Side-chain swaps in a minibinder directed at a Link domain

The starting design is a 64-residue minibinder modelled with two helices lying against the Link domain of rat hyaluronan and proteoglycan link protein 1. All structures and binding outcomes described here are computed, and none is measured.

Target sequence: VVFPYFPRLGRYNLNFHEARQACLDQDAVIASFDQLYDAWRGGLDWCNAGWLSDGSVQYPITKPREPCGGQNTVPGVRNYGFWDKDKSRYDVFCFT

Starting design: NNLSKEEQLRIVVETRERTRKASQALIKIYKAQGGKDKRLERSIFRLEYIMDQLIHIYANIQEQ

Computed backbone of the complex, before any changes:
Amino acid sequence: VVFPYFPRLGRYNLNFHEARQACLDQDAVIASFDQLYDAWRGGLDWCNAGWLSDGSVQYPITKPREPCGGQNTVPGVRNYGFWDKDKSRYDVFCFT
Amino acid sequence: NNLSKEEQLRIVVETRERTRKASQALIKIYKAQGGKDKRLERSIFRLEYIMDQLIHIYANIQEQ
């Protein structure tokens, strides 16, 4: 099961290494793209970007809407890119 | 004179990082005061919302 993880307060504050550890602390592992894609096919929708195991930062959109990039957003697992694992900070997707 | 796509993307990334640092600074004050100031808590959440929107703004610029 894939789930987004972030602290209650302080979103977008995990570098890749901290994100991996955060998943481990939840008795999970950082999710792979294939795992996130399968979850998206099963209905997972999350407006906010998170780290995946390959160092990419992505987010799953099933229903385009104004707060999530607008009605013209193409549904899918949207790729925000590859970012510096030490310096860049995001949330994370975990897999259990 | 007009900002190129690459320059627009750089500005968005930098703006998001500055917003993140601002949020982290407010979180420090919030925690030091015992985590009870609702106005400060709301302000932090609003900065986080702006960071979400900057991710989407980035994606929209890329798609142009």

The binder's I27, Y30, I44 and F45 gather around target L9, while the first helix also reaches target N13, W83, R89 and Y90. The second helix runs from target R8, past Y12 and the loops containing C47 and P67, to strand residues Y59, R78 and Y80. Each variant is compared with the parent sequence, the best design up to that point, and every swap is in the binder.

1. If I29L and Q53E are tested together, the variant should come out about level with the parent sequence in predicted binding. Position 29, in the first helix, has no lasting target contact as either residue. In the second helix, E53 only grazes target P67, losing the backbone hydrogen bond that glutamine makes, so that bond seems dispensable. Neither swap is kept.

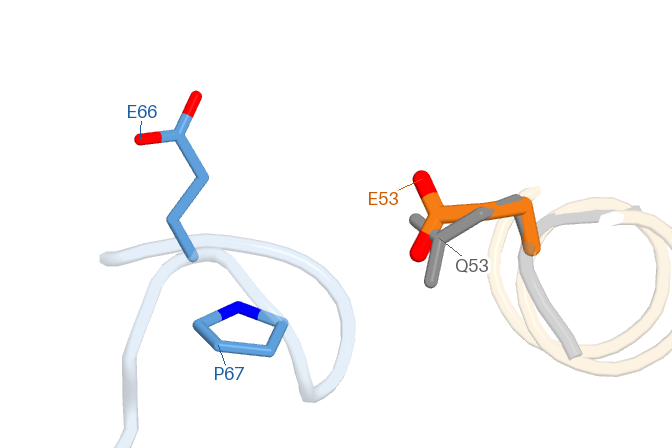
Q53E beside target E66 and P67, with the old side chain in gray, the new one in orange and target residues in blue. Each close-up shows one of several predicted models, with close polar atoms joined by dashes; the description keeps to bonds found in a majority of the models.

2. For the I44W and E48L variant, we would expect weaker binding than the parent's, and no reliable pose emerges. In the parent's second helix, I44 rests on target L9 and E48 hydrogen-bonds to the backbone of target G10 and R11. Leucine cannot make those bonds and tryptophan may crowd L9, so either swap could be responsible. Both are dropped.

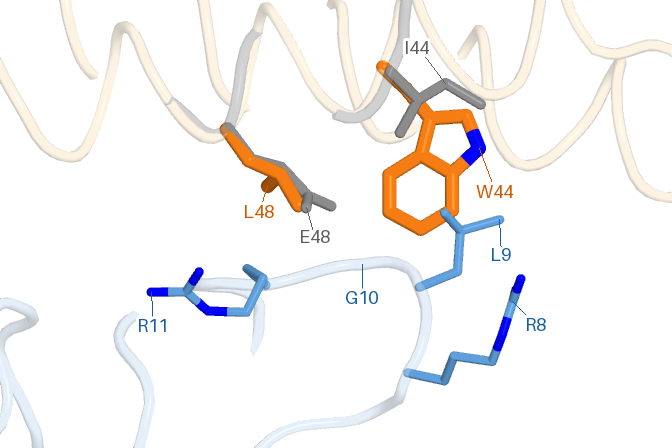
I44W and E48L laid onto the parent's pose, with target R8, L9, G10 and R11.

3. With I44T and D52E, predicted affinity probably stays near the parent's. Threonine still touches target L9. Farther along the second helix, E52 lies against target Y12 and N48, giving up aspartate's salt bridge to R11 and hydrogen bond to Y12. Binder N60 gains a bond to the target's G69 backbone, which may offset those losses. The parent stands.

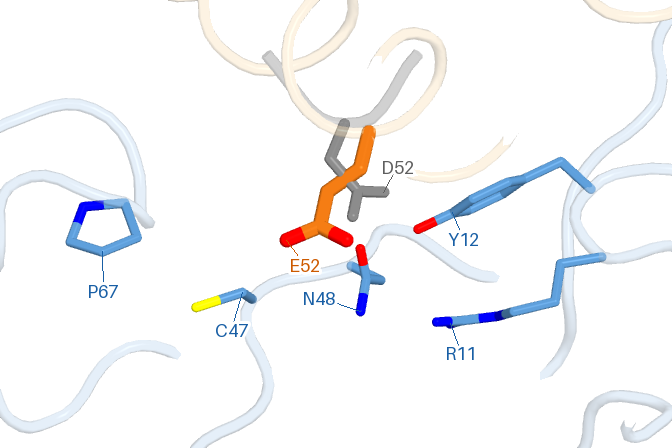
D52E among target R11, Y12, C47, N48 and P67.

4. In this model, D52N and Q53R appear to leave the binder better at binding the target. N52 trades the salt bridge to target R11 and the bond to Y12 for hydrogen bonds to N48 and the C47 backbone, while still resting on Y12. An amide can donate hydrogen bonds as well as accept them, which may suit this loop. R53 retains the bond to the target's P67 backbone. Nearby, binder H56 gains a bond to target Y59, and binder I55 leaves target Y12. The credit cannot be divided, and both swaps pass into the new parent.

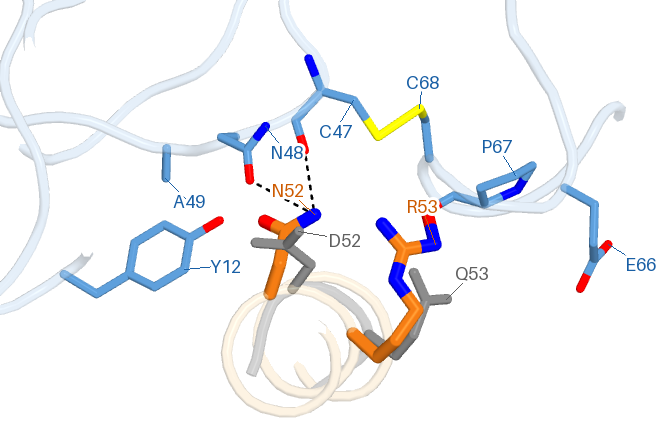
D52N and Q53R with target Y12, C47 to A49 and E66 to C68.

5. The interface with M51I and A59M is predicted to be far better than the parent's. Both sit in the second helix, where position 51 contacts target Y12 before and after. Alanine at 59 scarcely reaches target Y59, whereas methionine spreads across Y59, R78, N79 and Y80. Covering these strands with a longer nonpolar side chain is the likelier explanation, although M51I may contribute. Both are carried forward.

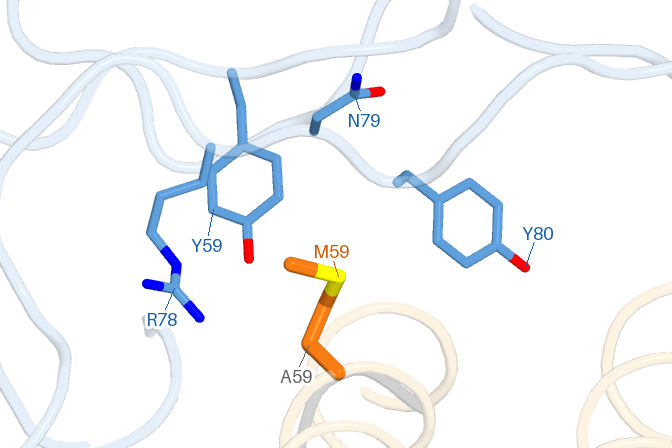
A59M against target Y59, R78, N79 and Y80.

6. Against the parent sequence, I55D and H56S are predicted to make a far poorer binder, with no dependable pose. In the parent, I55 lies against target A49, Y80 and Y90, a largely nonpolar setting where burying a charge would be costly. H56 hydrogen-bonds to target Y59 and the C47 backbone and rests on C68 and G69, a span probably beyond serine. Neither swap is retained.

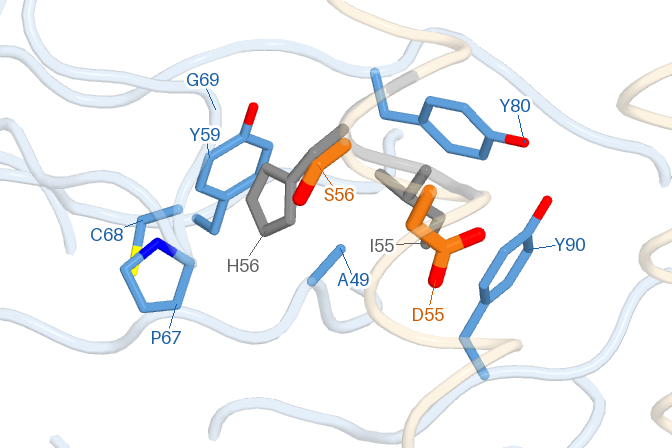
I55D and H56S laid onto the parent's pose, with target A49, Y59, P67 to G69, Y80 and Y90.

7. If R53V and H56L are tested, the variant should fall far behind the parent in predicted binding, and the model cannot place it with confidence. Valine forfeits the salt bridge that R53 now makes with target E66. Leucine offers bulk but neither of histidine's hydrogen bonds, so nonpolar filling may not suffice at 56. The parent is unchanged.

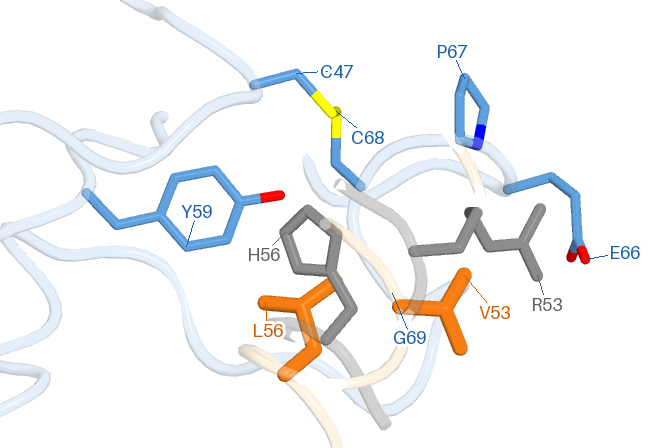
R53V and H56L near target C47, Y59 and E66 to G69.

8. For the R20Y and E63K variant, we would expect much weaker binding, and its pose is unresolved. The parent's R20, in the first helix, hydrogen-bonds to target N13 and lies against R89 despite their like charges. E63, at the end of the second helix, pairs with target R78. Tyrosine may fit poorly in arginine's place, and lysine would turn an attraction into a repulsion. Both are discarded.

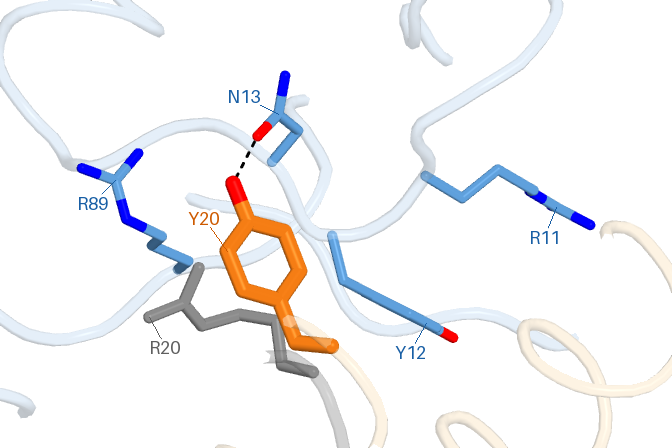
R20Y near target R11, Y12, N13 and R89.

9. With R16F and H56Y, predicted affinity probably sinks far below the parent's, and no trustworthy pose is found. In the parent's first helix, R16 rests on target Y90 and bonds to the R89 backbone, a bond that phenylalanine's ring cannot make. Tyrosine may be too long for histidine's place between target C47 and Y59. Neither is kept.

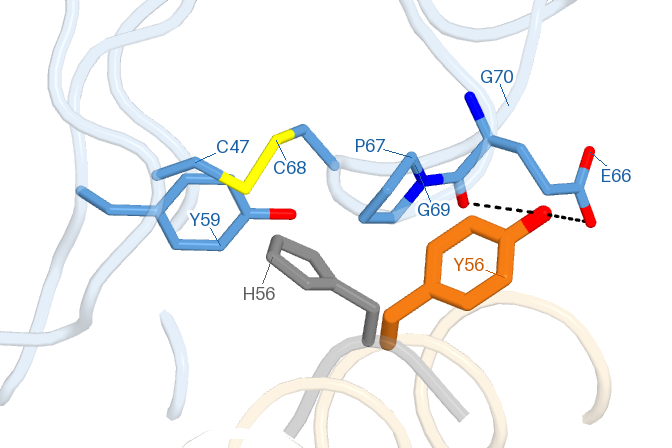
H56Y with target C47, Y59 and E66 to G70.

10. In this model, E48M and E63S appear to leave the binder far worse at binding, without a settled pose. The swaps remove carboxylates from distant parts of the second helix, one bonded to the target's R11 backbone and the other paired with target R78. Methionine might imitate E48's packing on target R11 and Y12, but hardly its hydrogen bonding. Their separate effects are unknown, and the parent stands.

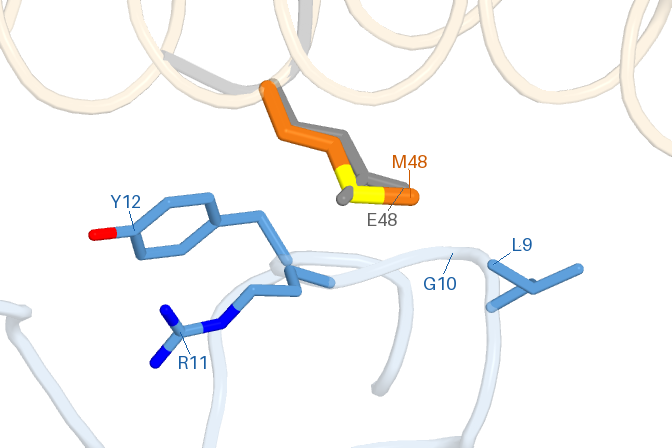
E48M beside target L9, G10, R11 and Y12.

11. The interface with H56N and E63K is predicted to be far worse than the parent's. N56 keeps the hydrogen bond to target Y59 and adds bonds to the P67 and G69 backbone, but loses C47 and much of the ring's packing. K63 sits near target R78, positive against positive. The new bonds seem unable to offset the lost contacts, the repulsion or both, and the swaps are dropped.

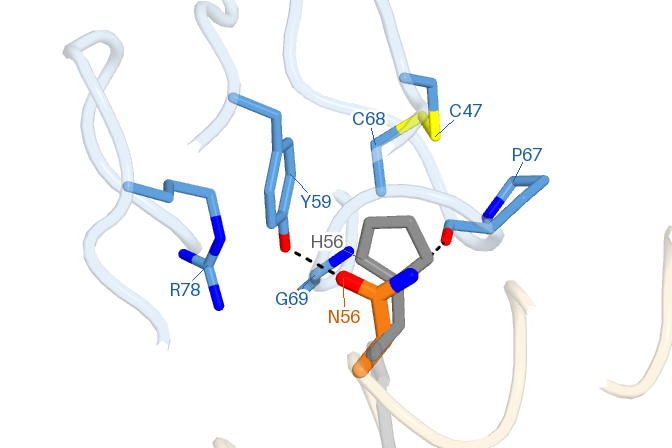
H56N with target C47, Y59, P67 to G69 and R78.

12. Against the parent sequence, M59L and N60S are predicted to leave binding essentially unchanged. Leucine still covers target Y59 and Y80 but no longer reaches R78 or N79, suggesting that the tyrosines are the important partners. Serine loses N60's bond to the target's G69 backbone, while binder H56 gains one to the P67 backbone. The parent is retained.

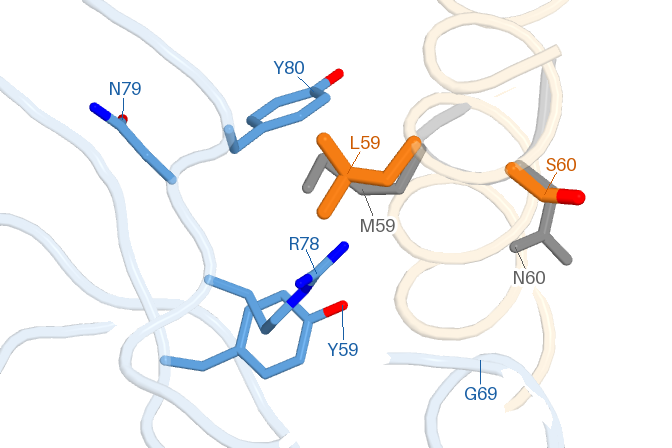
M59L and N60S with target Y59, G69, R78, N79 and Y80.

13. If R16M and E63D are tested, the variant should come out far behind the parent in predicted binding. M16 loses target R89 and Y90 and only brushes Y80, and D63 has no stable partner in place of target R78. Binder R20 also shifts its hydrogen bonding from target N13 to the Y12 and R89 backbone. Either lost anchor could explain the result, and neither swap is kept.

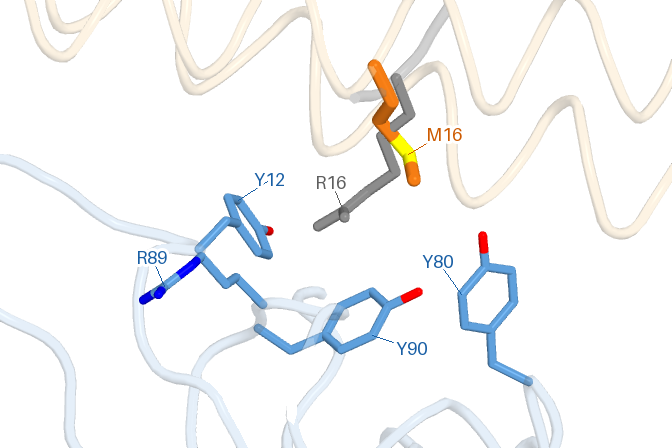
R16M near target Y12, Y80, R89 and Y90.

14. For the Y58I and M59D variant, we would expect far weaker binding, and no convincing pose appears. In the parent's second helix, Y58 lies against target Y80 and W83, beside M59 on the strands. Isoleucine removes an aromatic face, and aspartate would put a charge against target Y59 and Y80. Either could spoil this aromatic patch, and both are discarded.

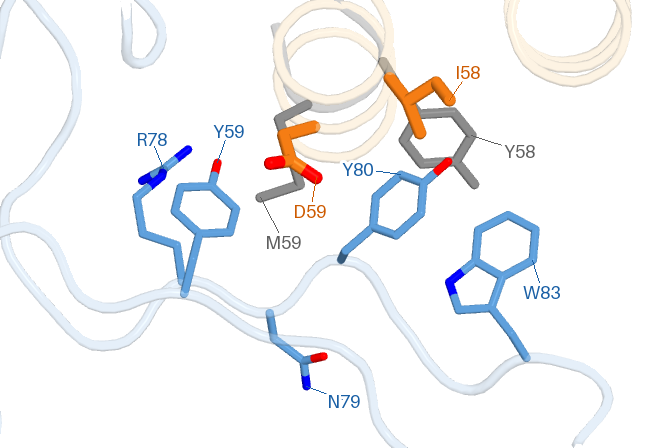
Y58I and M59D laid onto the parent's pose, with target Y59, R78 to Y80 and W83.

15. With I55V alone, predicted affinity probably rises above the parent's. Valine keeps target Y80 but gives up isoleucine's contacts with A49 and Y90, so the contacts do not explain the gain. A smaller side chain that remains nonpolar may let the helix settle more comfortably. This variant becomes the parent.

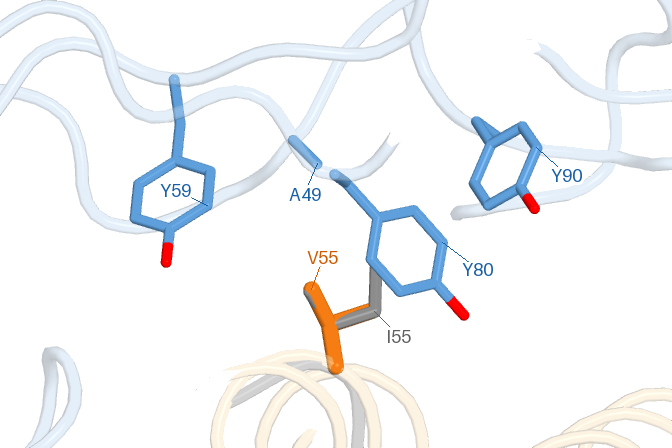
I55V among target A49, Y59, Y80 and Y90.

16. In this model, E48K and N52D appear to leave the binder much worse at binding. K48 stays on target Y12 and pairs with D91, but loses the bonds to the G10 and R11 backbone. D52 keeps target N48, loses C47 and Y12, and sits near the like-charged D91. Binder I27 and I44 leave target L9, and binder R53 exchanges target E66 for N48 and P67. The new salt bridge seems a poor trade for these losses, and the parent stands.

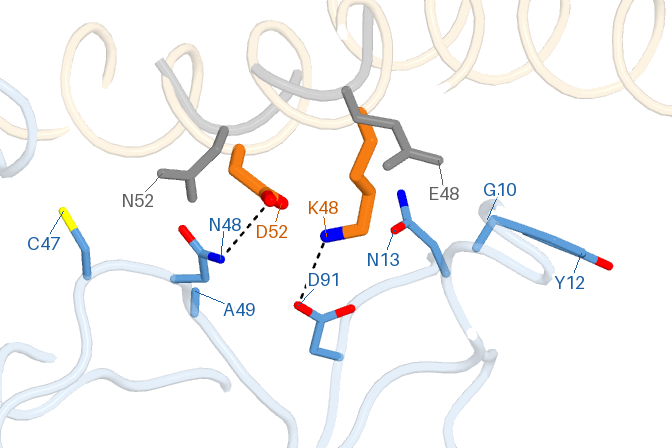
E48K and N52D with target G10, Y12, N13, C47 to A49 and D91.

17. The interface with E63D alone is predicted to be about equal to the parent's. The shorter acid still forms the salt bridge with target R78. This points to R16M as the main liability in variant 13, although that variant has a slightly different parent. The swap is not adopted.

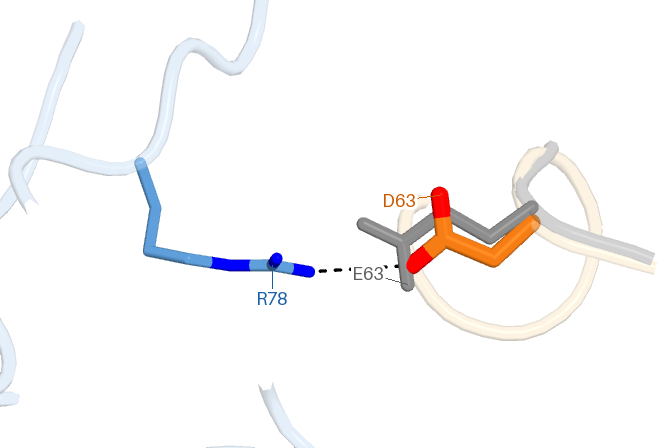
E63D beside target R78.

The best design overall is variant 15, which carries M51I, D52N, Q53R, I55V and A59M. It has a confidently modelled interface and is predicted to bind far better than the starting design.

Final design: NNLSKEEQLRIVVETRERTRKASQALIKIYKAQGGKDKRLERSIFRLEYIINRLVHIYMNIQEQ

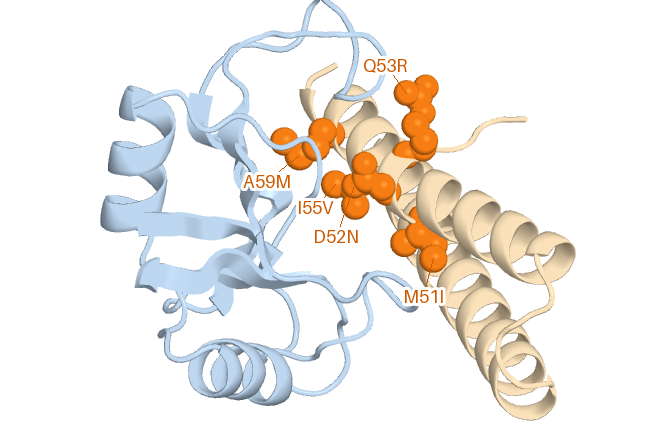
The whole final complex, with the target in pale blue, the binder in pale orange and side chains that differ from the start as orange spheres.

The predictions favor a binder that covers the target's aromatic residues and hydrogen-bonds to its loop backbone. On the aromatic side, they favor methionine or leucine at binder position 59 over target Y59 and Y80, valine rather than isoleucine at 55, and retention of Y58 against target Y80 and W83. Binder I51 covers target Y12, and a mostly nonpolar cluster surrounds target L9.

Among polar positions, the predictions favor binder R16 at target R89 and Y90, E48 at the G10 and R11 backbone, N52 at C47 and N48, and H56 between C47 and Y59. They also favor keeping R20 by target N13, R53 by target E66, and either acid at 63 opposite target R78. They disfavor acids at 55 or 59, lysine at 48 or 63, nonpolar replacements at 16 or 48, and every tested substitute for H56. Because most swaps come in pairs, these preferences remain inferences, with only I55V and E63D examined alone.